The target was a Kazal-like domain-containing protein from Schizophora.

Target sequence: MSNKLFIVLSLMCAMFGTLNATGETECPQICPALYAPVCATDGKIFKEFSNSCELKSSNCRLERSSLKPYVATLMDWCSTELVENVEELLVKLNNLDIATPQCLKPCPMIYQPVCISNGKYRTLASNVCLMENINCALGKENNFKVLQDGTC

Starting minibinder sequence: DEDLEEIIELLFQMFIEMKRIMKEDGNPELYISLLMSLLNIIIILEEKLKNSKDNDGKDEKKWEYLRSFLRLMMREFREFMRESPKN

Here is the predicted structure of the unmutated complex.
Amino acid sequence: MSNKLFIVLSLMCAMFGTLNATGETECPQICPALYAPVCATDGKIFKEFSNSCELKSSNCRLERSSLKPYVATLMDWCSTELVENVEELLVKLNNLDIATPQCLKPCPMIYQPVCISNGKYRTLASNVCLMENINCALGKENNFKVLQDGTC
Amino acid sequence: DEDLEEIIELLFQMFIEMKRIMKEDGNPELYISLLMSLLNIIIILEEKLKNSKDNDGKDEKKWEYLRSFLRLMMREFREFMRESPKN
């Protein structure tokens, strides 16, 4: 009964707290006239910004107006033509020259946690199979290995 | 099949939200943990569609969508790891 209600209430509390905290905040970013483009999305449309400073400035204004901010993504999503839906966008991305590694496998939904590290990051994998998949996706240079059974 | 399209859209929105949280909170360990789980969900769905594809041709386009999404996630994750300094 209450999982969805609890999530909704938690999100509403976070949103109210955020709005109250930012009500008097200015968006005082001065951005250089540098063209280092960033593609971003609000989940429905994709928009190119001239640089990351412009993205941050736009997001500040959107959040003050209680509108959904843009999140940076790959430039491939920001073609010169509008993409009208996610289906069309995914078709465009299917033309990307990226091989799917053959070592990727479906993992069981079993919780046997392990603490893993690649020397820089330490995180929890729900099971060893998930660690093996991420190692497959990343390649040899960023391999995670098990530090200990259980949580970190 | 209409349910699958909604699931794909939900997964895409979850991915976008994870990127937003990473940018705002700067918690790469949480981001990596969530990516592992999301990647596995996509792989499981792709495997289920692969088995269904043998019986129904209309699922081929949906399988291509999941493959494209998987490729996107791997590219984003590799870019994330490349930009991180190494010890």

All structures and binding effects described here were predicted by computation, not measured in experiments.

The first variant gave the binder arginine in place of Glu29 and aspartate in place of Glu64, and was predicted to weaken binding greatly. Glu29, in helix 2, had rested against target Tyr121, Arg122 and Thr123, while Glu64, in helix 3, only grazed target Asn94. The variant had no reliable docked structure. Repulsion from target Arg122 was one possible cause. The starting design remained the baseline.

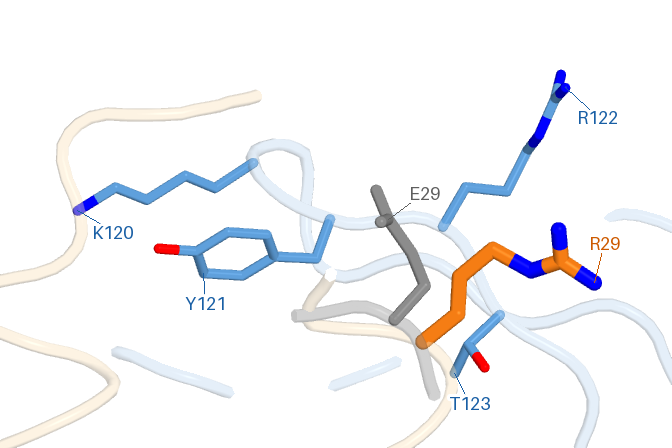
Arginine (orange) in place of binder Glu29 (gray), with target Tyr121, Arg122 and Thr123 (blue). Only one of the repeated predictions is pictured each time, with dashes for its possible hydrogen bonds; the description keeps to bonds found in a majority of the models.

Arginine in place of Glu24, with leucine in place of Ile43, was predicted to strengthen binding. Glu24, in helix 1, had sat near target Glu63, so the arginine may have relieved repulsion despite making no lasting contact. In helix 2, leucine covered target Leu104, Lys105 and Pro106 as isoleucine had. Both mutations entered the baseline.

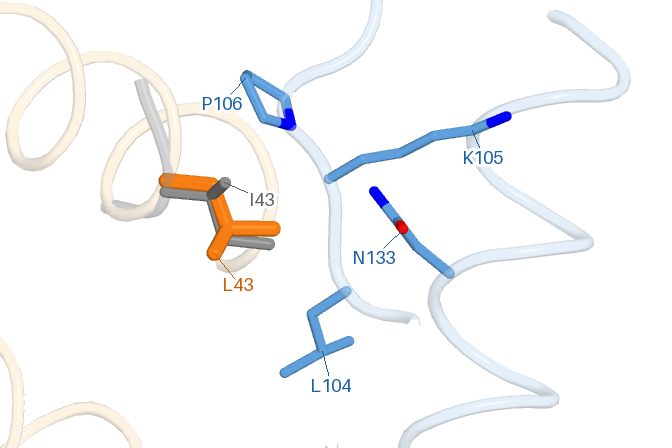
Leucine in place of binder Ile43, with target Leu104, Lys105 and Pro106.

Methionine in place of Glu6 and arginine in place of Glu76 were predicted to be very harmful together. Position 6, in helix 1, still touched target Leu5. In helix 3, position 76 lost its faint contact with target Trp77, and binder Leu72 also left that ring. These modest changes did not fully explain so large an effect. Neither mutation was kept.

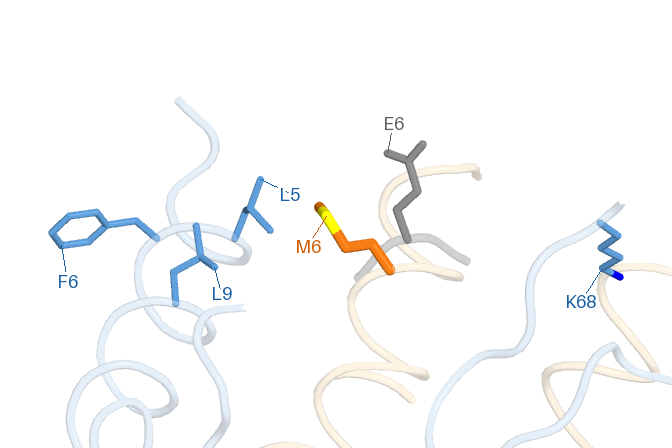
Methionine in place of binder Glu6, with target Leu5, Phe6 and Leu9.

With glutamine in place of Met36 and lysine in place of Tyr65, the complex was predicted to be severely destabilized. Met36, in helix 2, had nestled among target Ile116, Ala125, Leu130 and Ile134, whereas Tyr65 merely brushed target Leu90. The variant could not be placed with confidence and was dropped. A polar amide probably suited that hydrophobic pocket poorly.

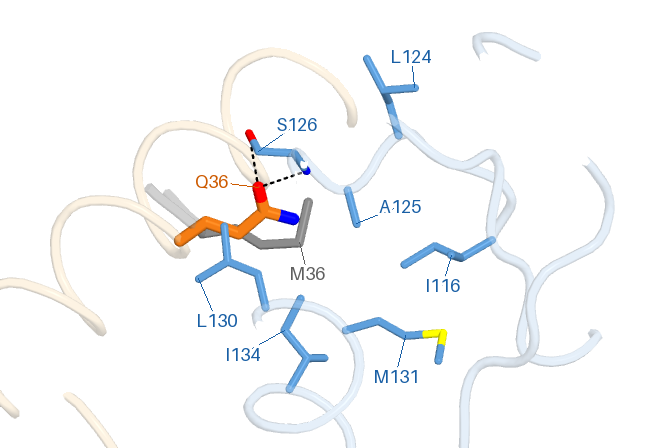
Glutamine in place of binder Met36, with target Ile116, Ala125, Leu130 and Ile134.

Two helix 3 mutations, leucine in place of Tyr65 and glutamate in place of Arg71, were predicted to weaken binding. The binder shifted, and leucine settled against target Leu90. Glutamate retained the arginine's contact with target Ile98 but not its hydrogen bond to target Thr100, which bonded to binder Arg67 instead. A shorter, acidic side chain may have fitted this loop less well. The baseline stood.

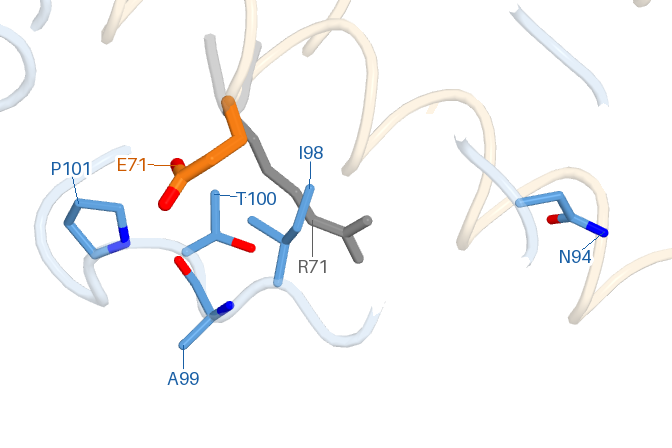
Glutamate in place of binder Arg71, with target Asn94, Ile98 and Thr100.

Aspartate in place of Glu6, combined with tyrosine in place of Leu43, was predicted to destabilize the complex greatly. Glu6 had touched target Leu5, and Leu43 had lain along the target loop from Leu104 to Pro106. No dependable binding arrangement emerged, perhaps because the aromatic ring was too bulky for that site, and the pair was discarded.

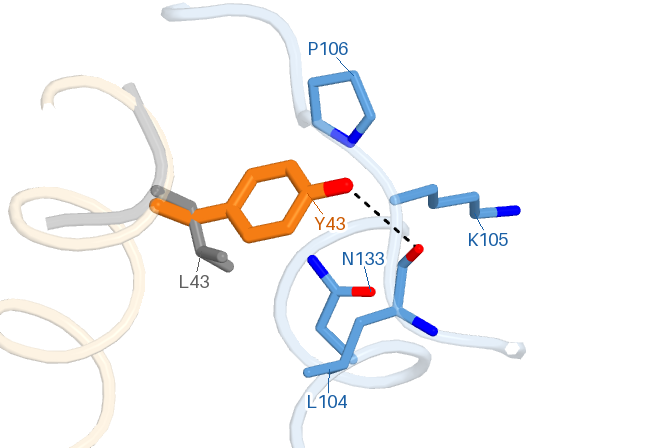
Tyrosine in place of binder Leu43, with target Leu104, Lys105 and Pro106.

Lysine in place of Arg71 and leucine in place of Phe77, both in helix 3, were predicted to be helpful as a pair. Where arginine had hydrogen-bonded to target Thr100, lysine leaned on that residue and bonded to the backbone of target Asn94, preserving the positive charge. Leucine kept the phenylalanine's contact with target Ile134 but gave up target Leu138, and binder Ile44 regained target Pro106. The smaller side chains may have let the helices seat better. This variant became the baseline.

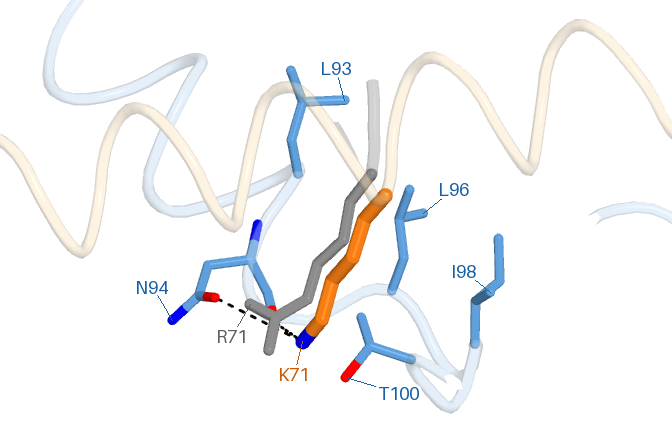
Lysine in place of binder Arg71, with target Asn94, Ile98 and Thr100.

A variant with methionine in place of Leu11 and histidine in place of Ile32 was predicted to weaken binding sharply. Leu11 had had no consistent partner, but Ile32, in helix 2, had fitted against target Tyr121, Thr123 and Phe144. A polar ring in this largely aromatic patch seemed the likelier reason that no credible complex formed. The variant was set aside.

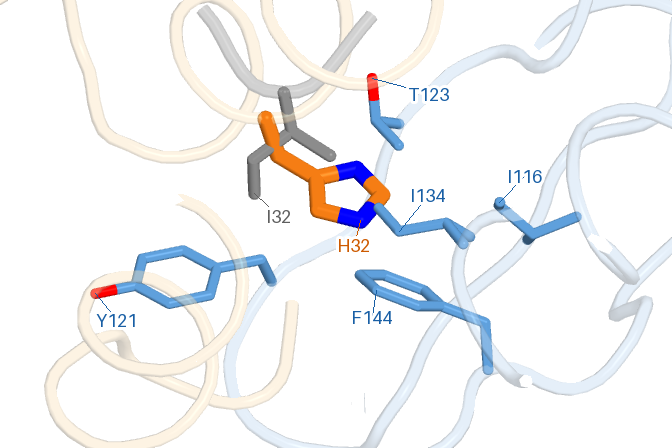
Histidine in place of binder Ile32, overlaid on the baseline pose, with target Tyr121, Thr123 and Phe144.

Arginine in place of Glu5 and alanine in place of Glu29 were predicted to be harmless, leaving binding about the same. Arg5, in helix 1, formed a new salt bridge with target Glu87. Alanine lost the contact with target Arg122 but preserved the hydrogen bond to target Thr123, which used the binder's backbone and so needed no glutamate. With no net gain, the baseline was unchanged.

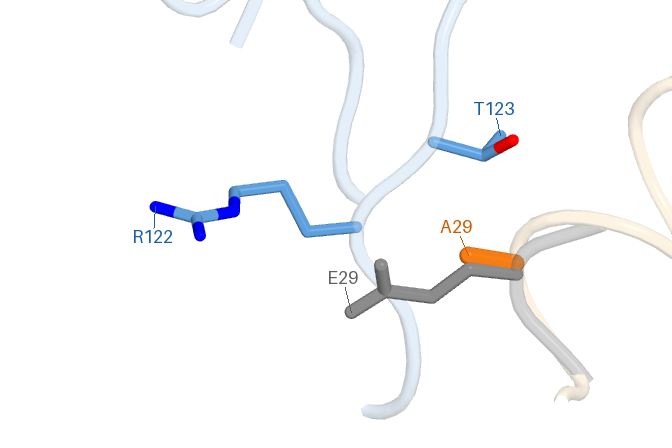
Alanine in place of binder Glu29, with target Arg122 and Thr123.

Binding was predicted to weaken greatly with isoleucine in place of Leu11 and glutamate in place of Leu43. Leu11 had made no stable contact, so the likelier cause was a charge where Leu43 had met nonpolar surfaces of target Leu104, Lys105 and Pro106. The binder's placement became uncertain, and neither mutation was retained.

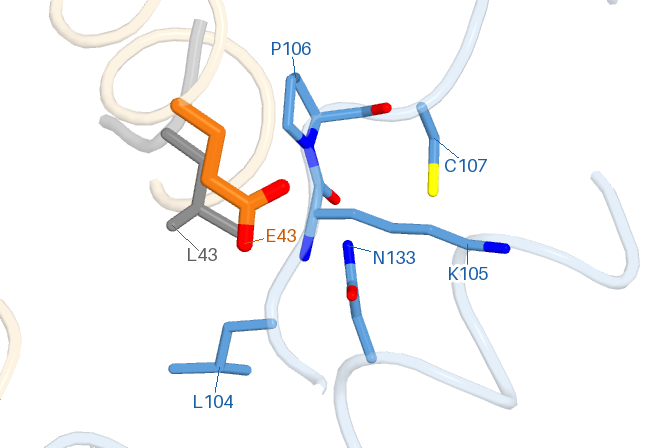
Glutamate in place of binder Leu43, overlaid on the baseline pose, with target Leu104, Lys105 and Pro106.

Methionine in place of Lys71, together with tyrosine in place of Met74, was predicted to be very harmful. Methionine could not supply the lysine's hydrogen bond to target Asn94, and tyrosine may have crowded target Ile98, Thr100 and Pro101, where Met74 had rested. With no trustworthy structure, both explanations remained conjecture. The baseline stayed as it was.

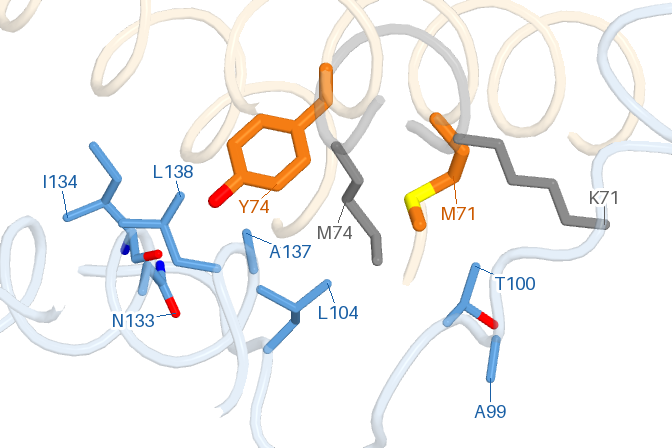
Methionine and tyrosine in place of binder Lys71 and Met74, overlaid on the baseline pose, with target Thr100, Leu104 and Ala137.

Methionine in place of Tyr65 and isoleucine in place of Met74 were jointly predicted to stabilize the complex. Met65 reached target Glu87 as well as Leu90, while Ile74 kept target Ile98 and Thr100 and exchanged Pro101 for Leu104. The binder shifted, bringing its Glu9 against target Val86 and its Phe12 against target Leu89. Better hydrophobic packing along helices 1 and 3 plausibly explained the gain. Both mutations were carried forward.

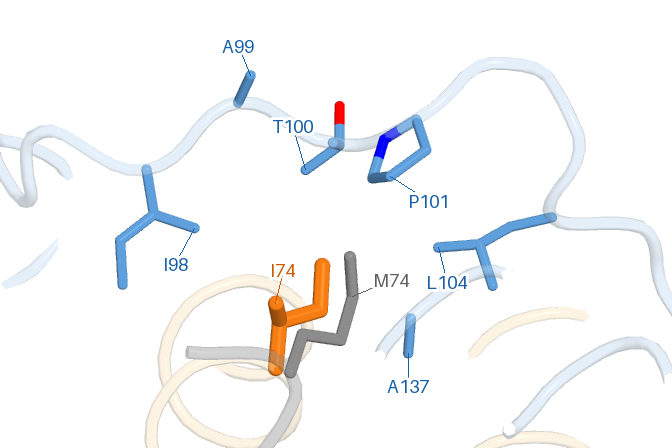
Isoleucine in place of binder Met74, with target Ile98, Thr100, Pro101 and Leu104.

The next variant, with leucine in place of Phe12 and methionine in place of Ile74, was predicted to weaken binding. Phe12 had spanned target Val86, Leu89 and Leu90, but the smaller leucine reached only Val86. Methionine returned from target Leu104 to Pro101. Either loss of hydrophobic contact could have been responsible, and the variant was dropped.

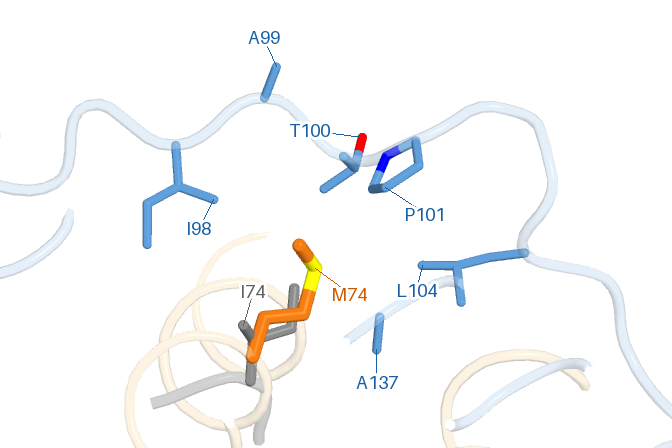
Methionine in place of binder Ile74, with target Ile98, Pro101 and Leu104.

Arginine in place of Gln13, paired with glutamine in place of Met36, was predicted to destabilize the complex severely. Position 13, in helix 1, only skimmed the target before and after. Gln36 hydrogen-bonded to the backbone of target Leu124 and Ser126 but lost target Ile116. The binder moved, and its Ser33 and Arg67 lost their hydrogen bonds to the target. As both Gln36 variants fared badly, new polar bonds apparently could not replace methionine's hydrophobic fit. The pair was rejected.

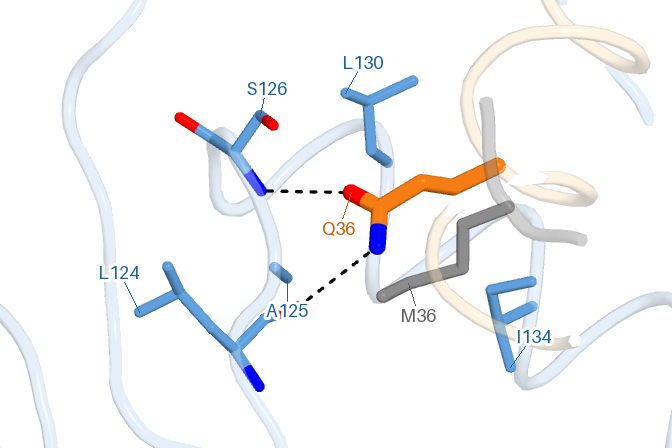
Glutamine in place of binder Met36, with target Leu124, Ser126, Leu130 and Ile134.

Glutamine in place of Glu9 and isoleucine in place of Leu43 were predicted to be about neutral. Gln9 removed a negative charge near target Glu87 but lost the packing against target Val86. Isoleucine met the same target residues as leucine, hinting that the earlier gain had owed more to Arg24, although no variant isolated it. The baseline was retained.

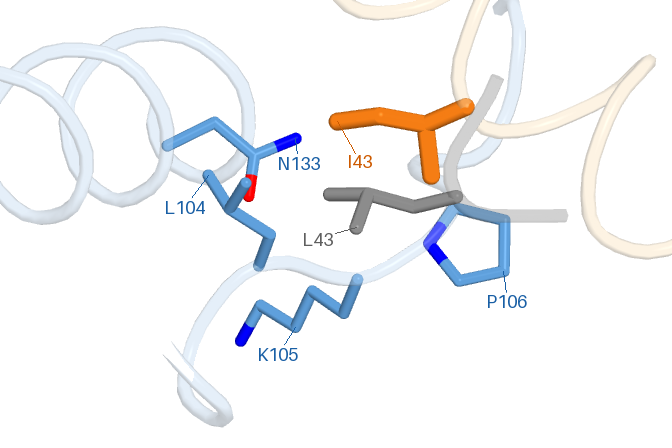
Isoleucine in place of binder Leu43, with target Leu104, Lys105 and Pro106.

In helix 2, glutamate in place of Ile44 with isoleucine in place of Glu47 was predicted to be harmful. Both positions still touched target Pro106, but position 44 lost target Met109. Moving the hydrophobic side chain one turn along the helix apparently did not compensate, and the swap was not adopted.

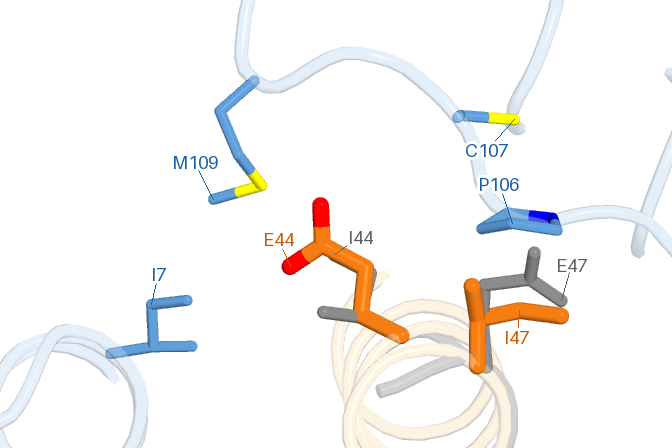
Glutamate and isoleucine in place of binder Ile44 and Glu47, with target Pro106 and Met109.

The best design overall carried Arg24, Leu43, Met65, Lys71, Ile74 and Leu77. Together these mutations were predicted to strengthen binding greatly over the start, in a confidently modelled complex.

Final sequence: DEDLEEIIELLFQMFIEMKRIMKRDGNPELYISLLMSLLNIILILEEKLKNSKDNDGKDEKKWEMLRSFLKLMIRELREFMRESPKN

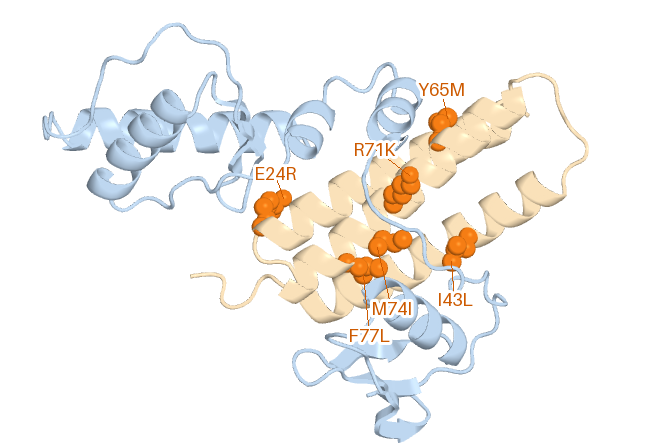
The final complex, with the target pale blue, the binder pale orange and the mutated side chains as orange spheres.

For this target, the predictions favored a largely hydrophobic face, although the paired mutations left each position's preference an inference. In binder helix 2, they favored Ile32 against target Tyr121 and Phe144, Met36 in the pocket around target Leu130 and Ile134, leucine or isoleucine at position 43 beside target Leu104, and Ile44 against target Met109. Helix 3 did best with aliphatic side chains at positions 65, 74 and 77, facing target Leu90, Leu104 and Ile134 respectively, and with a positive hydrogen-bond donor at 71. Helix 1 did best with a large hydrophobic residue at 12 and no acid at 24, near target Glu63. The predictions argued against polar or charged side chains at binder positions 32, 36, 43 and 44, against tyrosine at 43 or 74, and, more tentatively, against arginine at 29 or 76.